Reshaping an antibody against a helix-turn-helix protein

One lysine stood out on the target, a DNA-binding helix-turn-helix protein from Anaerofustis stercorihominis. In the starting model it sat on a loop, surrounded by acidic side chains from the light chain of an antibody Fv. All the structures and binding outcomes described here were estimated by computation, and none was measured.

The target sequence: MLQYIKKEVLSVVNSRKIKGRLKELGFTQEELANKMGITQSTLSHKINNTRTFKLDEALVLGKILEIKEDDFNLYFFYS

The starting antibody: VH: QVQLLQSGAELVRPGASVTLSCKASGYNITFYLMHWVKQTPVRGLDWIGAFLQLLKLSASNQKVKGRAILTADKSSSTAYMELRSLTSEDSAVYYCTRGGPSGSDSVWGTGTTVTVSS VL: DVLMTQTPLSLPVSLGGQASISCRSSQSLVDEDGDTELEWYLQKPGQSPKLLIYKVSNRASGVPDRFSGSGSGTDFTLKISRVETEDLGVYYCFQDYVYPLTFGGGTKLEIK

Co-folded model of the target and the binder:
Amino acid sequence: MLQYIKKEVLSVVNSRKIKGRLKELGFTQEELANKMGITQSTLSHKINNTRTFKLDEALVLGKILEIKEDDFNLYFFYS
Amino acid sequence: QVQLLQSGAELVRPGASVTLSCKASGYNITFYLMHWVKQTPVRGLDWIGAFLQLLKLSASNQKVKGRAILTADKSSSTAYMELRSLTSEDSAVYYCTRGGPSGSDSVWGTGTTVTVSS
Amino acid sequence: DVLMTQTPLSLPVSLGGQASISCRSSQSLVDEDGDTELEWYLQKPGQSPKLLIYKVSNRASGVPDRFSGSGSGTDFTLKISRVETEDLGVYYCFQDYVYPLTFGGGTKLEIK
């Protein structure tokens, strides 16, 4: 898969799975937003699919939530 | 401590290919974009492309016309750029750099000089 | 492609003086979140580039406060107060908003 990518914005995320993972790890959305360097309001919009995640943001979120590399597409949808 | 150590200088002939390596230490390369940047005295810094090991995805500047192939090997923690069909215009210093979402995590490699001479 | 135009190309300055470098983009660098994806780098002689400023005005770790960035939309400025010999090199602006990512042409800071 050596295809051109643009600086990507992820179009859909699994809101329920992300929120569930937050709960498993004991993070509030405010704590997560602070770790990501964005406002809680911005993070809430992105988790709820009313604003899109940038690829870089999804990678940071996946790192903070300790999402395994094989599980990444369960949270962030690009086929 | 995060470091990017690049391979040594290359002297190559026109029409050949070269593969440059960028060994990362201090972090997991799977979860970060690795960028490659070309530097010449005339044009300064030019972005070549980026590769993400997590998804095996790459992007490249149309100016390289598909001649740059970006890959990585997770087991050796090494990113690679193969540059094909070399011309004298490809003589440059090439950097690898790891970006972050805000740029505050920027780390640059040591650079590799490529000289293409007939 | 986003064109990044830096002025001046060469900037002589006295030690202890002030320097001001301009960068203009051919389109807005403001993203959907309202962040402006503009960075400044310094490349000292014989070294790799090093990040100075991200998102217009935020200093990277270890960067002295005599470096400051400002601007909006398409028009950006890097200011250096009380220039020291360790500040010599080539300064680049850089947009991290849309592919292909692009640098300005560079500004060489020199001591007069």

Residues are numbered sequentially along each chain, without a standard antibody scheme, and the binder's are marked heavy or light. The lysine was target Lys54, and it formed salt bridges with light Asp31, Asp33 and Glu37. The heavy chain lay mostly against a helical surface that included target Leu55, Leu59, Val60, Lys63, Glu69 and Phe72, while both chains reached target Ile5 near the N-terminus. Each mutant was made from the running best, initially this starting design, and compared with it.

The first mutation was heavy Pro101→Tyr, in CDR-H3, where the proline rested against target Val60. Predicted binding improved, and this mutant became the running best. The tyrosine kept the Val60 contact, reached target Met36, Asp56 and Glu57, and formed a hydrogen bond with the Met36 backbone, although light Tyr99 lost touch with target Lys6. The gain probably came from a larger side chain that could both cover more surface and satisfy a polar group.

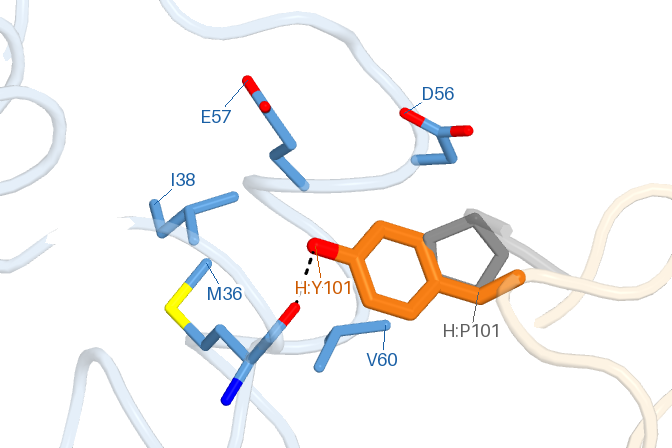
Heavy Pro101→Tyr, with the old side chain in gray, the new one in orange, and target Met36, Ile38, Asp56, Glu57 and Val60 in blue. Throughout, dashed lines are the polar contacts of just the one model drawn; some don't hold up in repeat predictions, and the text doesn't count them.

Heavy Leu54→Glu changed a CDR-H2 leucine that lay against target Glu69 and Phe72. Predicted binding strength was far lower than for the running best, and the model could not place the antibody reliably. A likely reason is that glutamate brought a negative charge up to Glu69 while taking a hydrophobic partner away from Phe72.

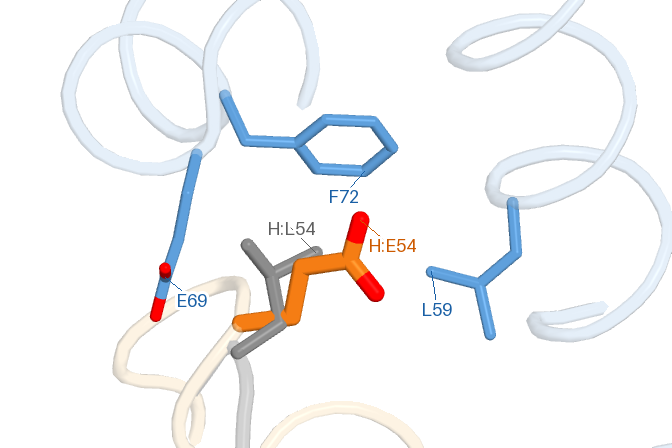
Heavy Leu54→Glu near target Leu59, Glu69 and Phe72.

The next mutant combined heavy Leu33→Val, heavy Ser58→Arg and light Asp31→Pro. The leucine had grazed target Leu55, the serine had brushed target Leu2 and Ile5, and the aspartate had paired with target Lys54. With these introduced, binding was expected to weaken sharply, and no dependable complex emerged. Proline removed a salt bridge partner and may have distorted CDR-L1, but the three mutations could not be judged separately.

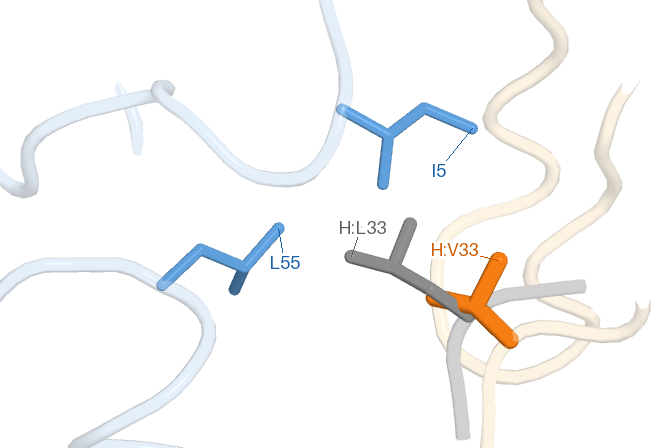
Heavy Leu33→Val with target Ile5 and Leu55.

Heavy Phe31→Asp came with heavy Ser58→Asn and light Tyr97→Glu. The phenylalanine, in CDR-H1, had leaned on target Lys63 and Glu69, the serine had only skimmed target Leu2 and Ile5, and the tyrosine had touched target Glu8. As a variant of the running best, this was a weaker binder in the prediction, and it sat differently on the target. Heavy Asp31 formed a salt bridge with Lys63, heavy Asn58 found no consistent partner, and light Glu97 just reached target Tyr4 and Lys6. The new salt bridge may have been too little to pay for the loss of two aromatic rings.

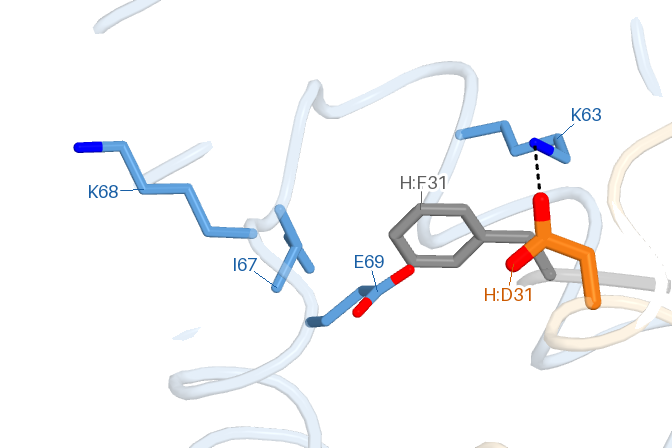
Heavy Phe31→Asp beside target Lys63, Ile67, Lys68 and Glu69.

Heavy Phe31→Asn then replaced that same ring, the one against target Lys63 and Glu69, as a single mutation. With it included, the binder was predicted to underperform the running best by a wide margin, and its position on the target was uncertain. Asparagine offered neither a broad nonpolar face nor aspartate's charge for Lys63, which suggests that a small neutral side chain had little to hold on to here.

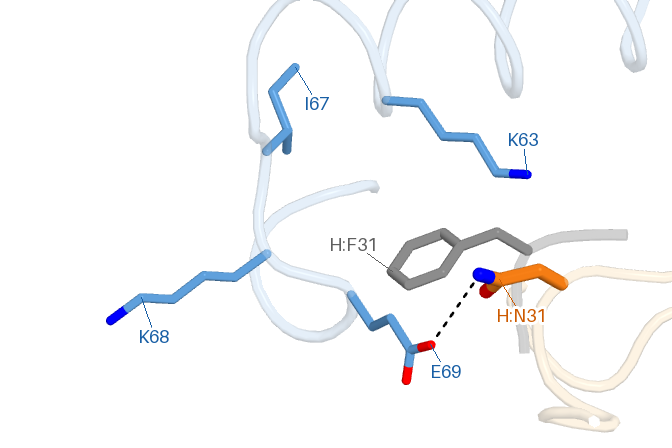
Heavy Phe31→Asn beside target Lys63, Ile67, Lys68 and Glu69.

Light Asp96→Gln altered a CDR-L3 residue that formed a salt bridge with target Lys7. The computed binding call was much weaker than for the running best, with no trustworthy structure to inspect. Glutamine is uncharged and also one carbon longer than aspartate, and the extra length may have fitted poorly beside Lys7, though this mutant could not separate the two effects.

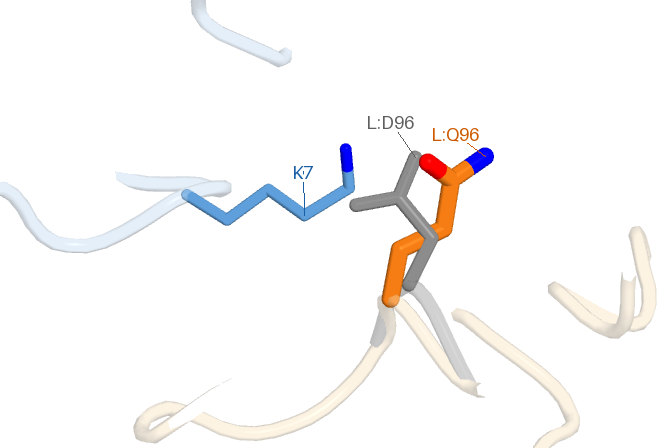
Light Asp96→Gln, laid onto the earlier design's pose, with target Lys7.

Another mutant carried heavy Thr30→Arg, light Asp35→Gln and light Tyr99→Met. The threonine had touched target Glu69, the aspartate had been a further salt bridge partner of target Lys54, and the tyrosine had lain along target Ile5 and Lys7. Modelled binding strength fell far below that of the running best, and the antibody found no convincing placement. Removing an acid from around Lys54 was one plausible cause, but either of the other mutations could have contributed.

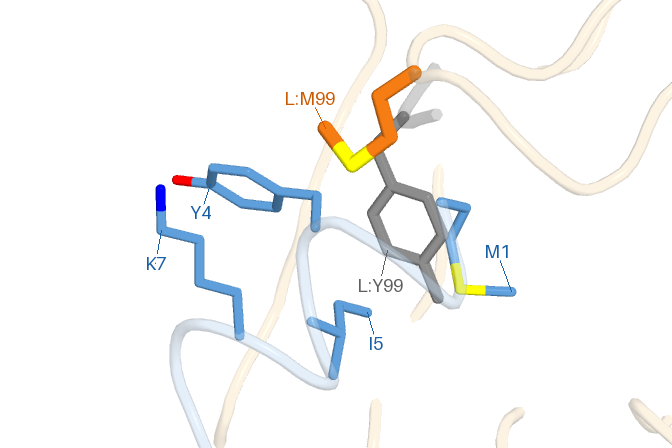
Light Tyr99→Met with target Met1, Tyr4, Ile5 and Lys7.

Light Glu37→Asp shortened a CDR-L1 side chain that paired with target Lys54, while keeping its charge. Once it was introduced, binding was predicted to weaken. The aspartate made no lasting contact with the target, though light Tyr99 regained target Lys6. Apparently the charge was useful only on a side chain long enough to reach the lysine.

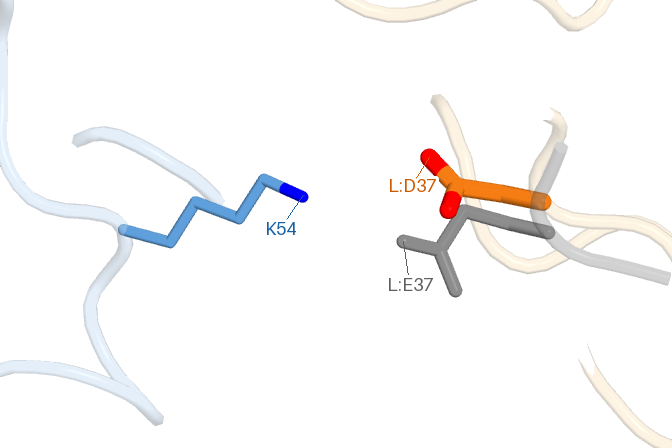
Light Glu37→Asp and target Lys54.

Heavy Tyr101→Ser exchanged the tyrosine that spanned target Met36, Asp56, Glu57 and Val60 for a much smaller residue. This variant was a far weaker binder in the model, and the antibody shifted on the target. Serine made only glancing contact with Asp56, and the hydrogen bond to Met36 was gone. A hydroxyl alone seemed insufficient without the ring that supplied both reach and contact surface.

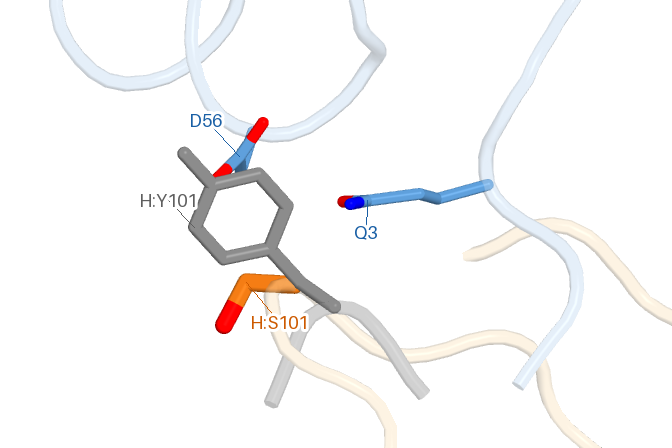
Heavy Tyr101→Ser, with the old binder laid onto the new pose, near target Gln3 and Asp56.

Light Asp31→Tyr put an aromatic ring in place of one of the acids paired with target Lys54. With this mutation, the binder was expected to trail the running best badly. The tyrosine touched target Glu8 and Lys54 but could not replace the salt bridge. Light Asp33 also lost its pairing with target Arg51, and light Asp35 came close to the like charge of target Glu57. The mutation appeared to unsettle the wider network of charges around the loop.

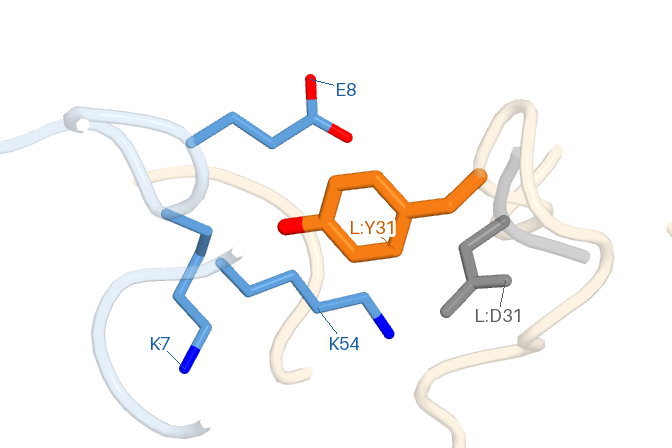
Light Asp31→Tyr among target Lys7, Glu8 and Lys54.

Heavy Phe31→Trp was tried together with heavy Leu57→Gln and light Asp96→Asn. The phenylalanine had contacted target Lys63 and Glu69, the leucine target Leu2 and Ile5, and the aspartate had paired with target Lys7. The predicted call was a large improvement, and the mutant became the running best, with all three mutations carried forward alongside heavy Tyr101.

The tryptophan kept Lys63 and Glu69 and spread onto target Leu59, Gly62, Ile67 and Phe72. Heavy Gln57 lay against Ile5 and target Tyr78, and light Asn96 hydrogen-bonded to Lys7, with its backbone taking part. The larger ring filling a partly hydrophobic patch was an attractive explanation, but no mutation here was tested alone. Asparagine's presence at light 96 also suggested that charge was dispensable there, at least in this combination, and that glutamine's problem had been its length.

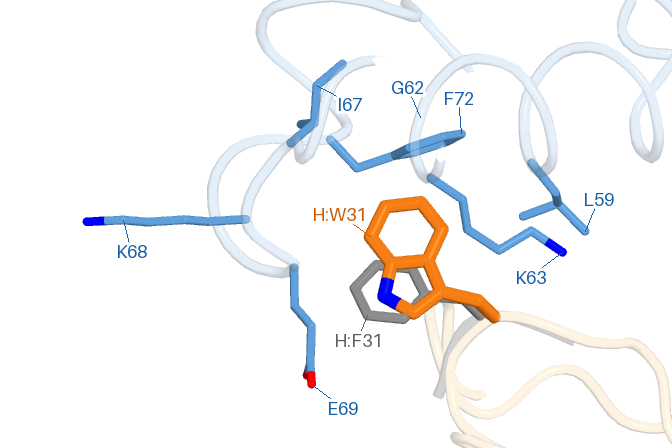
Heavy Phe31→Trp with target Leu59, Gly62, Lys63, Ile67, Lys68, Glu69 and Phe72.

Light Glu32→Gly removed a CDR-L1 side chain that hydrogen-bonded to target Thr52 and sat near the like charge of target Glu8. Predicted binding strength was about level with the running best, which was retained. Glycine only brushed target Arg51, and light Tyr99 picked up target Ile5. Losing a hydrogen bond and relieving a repulsion may have roughly cancelled out.

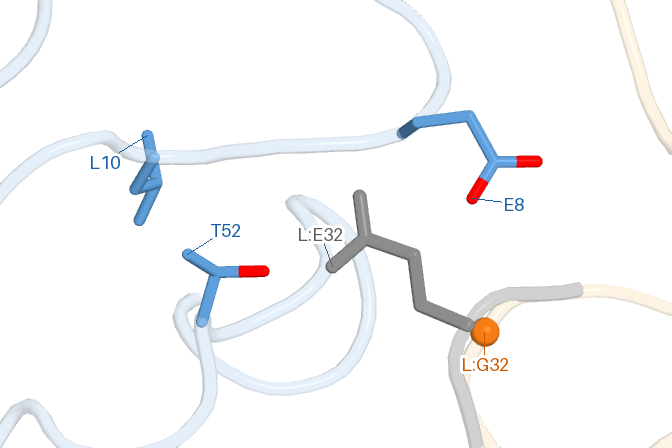
Light Glu32→Gly near target Glu8, Leu10 and Thr52.

Heavy Ser102→Lys lengthened a CDR-H3 residue that had no regular contact with the target. With it introduced, binding was expected to stay about the same, and the mutation was not kept. The lysine touched target Gly37, and light Asp33 settled against target Lys54. The new charge found no salt bridge, and a flexible side chain at the rim of the site probably added little.

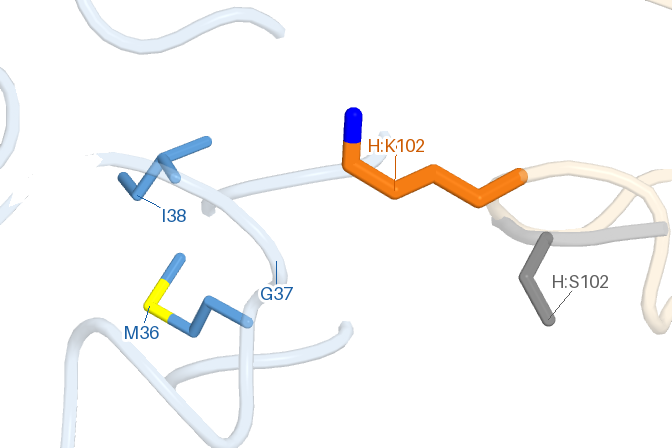
Heavy Ser102→Lys beside target Met36, Gly37 and Ile38.

Heavy Trp31→Phe and heavy Gln57→Leu restored two starting residues, and heavy Ser58→Leu accompanied them. The tryptophan had covered the patch from target Leu59 to Phe72, the glutamine had touched target Ile5 and Tyr78, and the serine had shared a backbone hydrogen bond with Ile5. Relative to the running best, this variant was a weaker binder in the prediction.

Phenylalanine held on to target Glu69 alone, and heavy Tyr32 no longer pressed against target Lys63. The target's N-terminal stretch actually gained contacts. Heavy Leu57 met target Gln3 and Ile5 as well as target Leu55, while heavy Leu58 touched target Tyr4 and made backbone hydrogen bonds with Gln3 and Ile5. Heavy Lys56 joined in at target Leu2 and Gln3. That these gains did not suffice fitted an important role for the tryptophan, without isolating it.

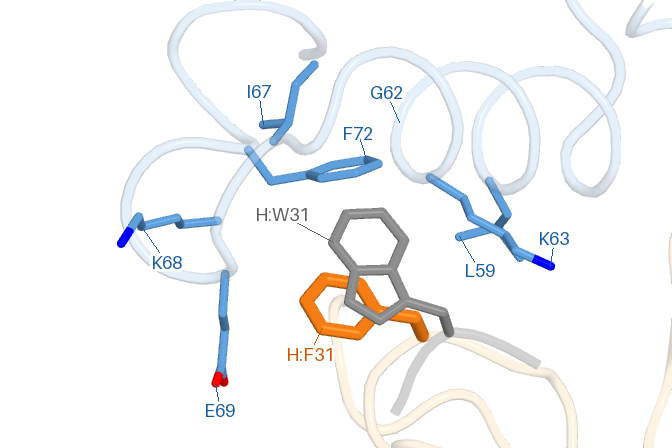
Heavy Trp31→Phe with target Leu59, Gly62, Lys63, Ile67, Lys68, Glu69 and Phe72.

Heavy Leu33→Gly stripped the side chain from a CDR-H1 residue that rested on target Leu55. Carrying this mutation, the binder was predicted to fall short of the running best. Glycine made no stable contact, and although heavy Leu55 now reached target Leu55, that did not make up the difference. The likely costs were a gap in the hydrophobic contact and a more flexible loop.

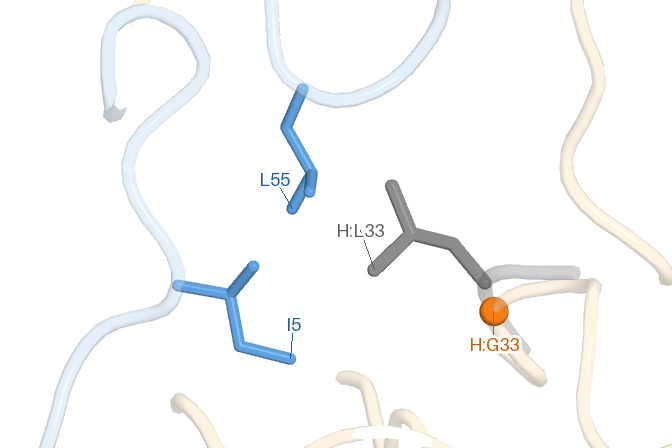
Heavy Leu33→Gly with target Ile5 and Leu55.

Heavy Leu55→Pro changed a CDR-H2 leucine nestled against target Phe72 and Tyr78. The computed call was far weaker binding than for the running best, and the complex could not be modelled with confidence. Proline has less reach toward those rings and restricts the backbone, so it may also have displaced the neighboring leucines of the loop.

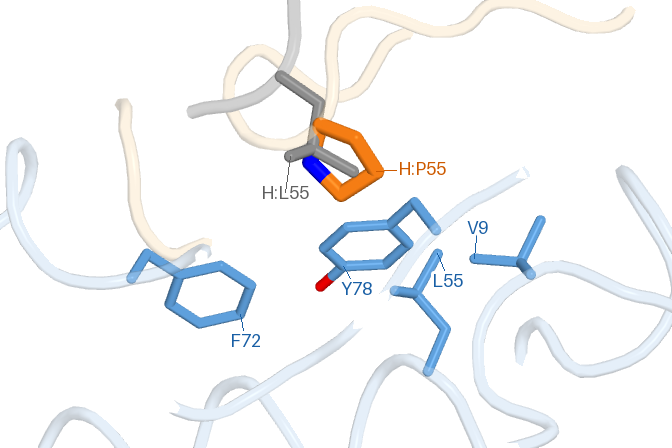
Heavy Leu55→Pro near target Val9, Leu55, Phe72 and Tyr78.

Heavy Leu54→Glu appeared again, this time with heavy Lys56→Val and heavy Gln57→Met. The leucine had contacted target Glu69 and Phe72, the lysine had no steady partner, and the glutamine had touched target Ile5 and Tyr78. Predicted binding strength was far lower than for the running best, with no reliable arrangement of the complex. The glutamate had done similar harm alone in an earlier design, so it was the leading suspect, and little could be learned about the other two.

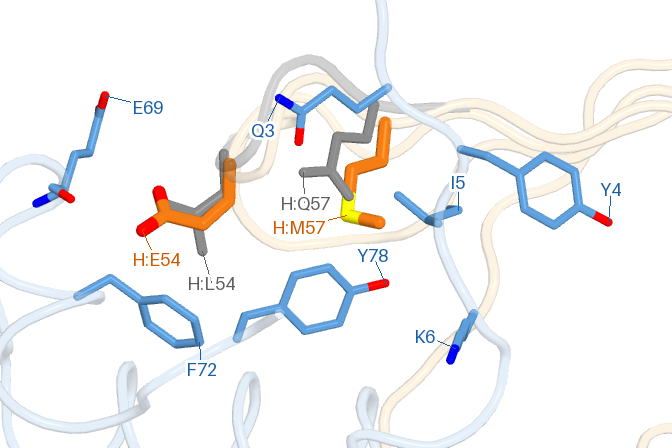
Heavy Gln57→Met and Leu54→Glu, laid onto the earlier design's pose, with target Gln3, Tyr4, Ile5, Lys6, Glu69, Phe72 and Tyr78.

Light Tyr99→Asp placed an acid where the CDR-L3 tyrosine had lain along target Lys6 and Lys7. With this change, binding was expected to stay about the same, and the running best stood. The antibody shifted, and the aspartate merely grazed target Leu2 without pairing with either lysine. Light Leu101 gained contact with Leu2 and light Asp33 with target Lys54, which may have offset the missing ring.

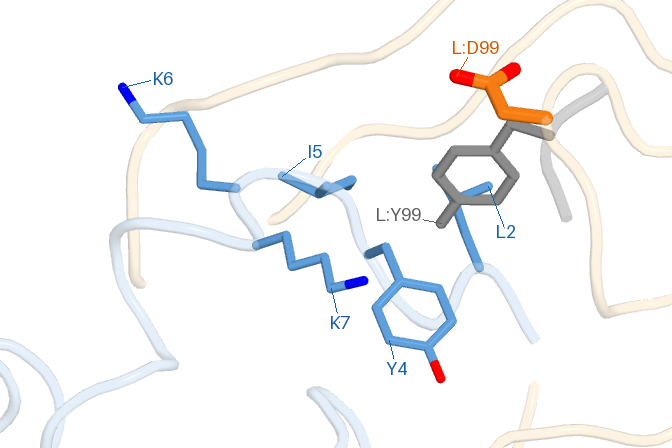
Light Tyr99→Asp with target Leu2, Tyr4, Ile5, Lys6 and Lys7.

The best design overall carried heavy Phe31→Trp, Leu57→Gln and Pro101→Tyr, together with light Asp96→Asn. It was predicted to bind far better than the starting antibody, and its interface was modelled with confidence.

The final antibody: VH: QVQLLQSGAELVRPGASVTLSCKASGYNITWYLMHWVKQTPVRGLDWIGAFLQLLKQSASNQKVKGRAILTADKSSSTAYMELRSLTSEDSAVYYCTRGGYSGSDSVWGTGTTVTVSS VL: DVLMTQTPLSLPVSLGGQASISCRSSQSLVDEDGDTELEWYLQKPGQSPKLLIYKVSNRASGVPDRFSGSGSGTDFTLKISRVETEDLGVYYCFQNYVYPLTFGGGTKLEIK

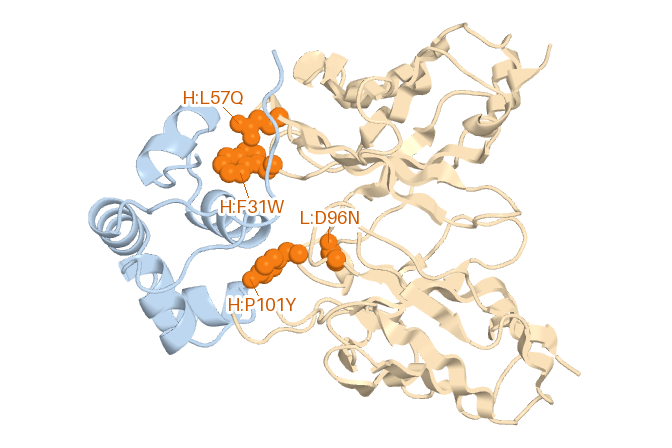
The whole final complex, with the target in pale blue, the binder in pale orange, and the side chains that differ from the start as orange spheres.

On this target, the predictions favored large aromatic side chains against the helical surface. Tyrosine at heavy 101 reached from target Val60 to the Met36 backbone, and tryptophan at heavy 31 covered the patch around target Leu59, Ile67 and Phe72, though its benefit was seen only alongside other mutations. Leucines at heavy 33, 54 and 55 suited the hydrophobic surface of target Leu55, Phe72 and Tyr78. Around target Lys54, the models favored a cluster of acids, particularly aspartate at light 31 and the full length of glutamate at light 37. Beside target Lys7, light 96 did best with a short polar side chain.

Light 32, light 99 and heavy 102 tolerated the single mutations tried there, with no predicted gain. The changes to avoid, by these predictions, were small polar residues at heavy 31 or 101, glycine at heavy 33, an acid at heavy 54 facing target Glu69, proline at heavy 55, glutamine at light 96, and removing or shortening the acids that reached target Lys54.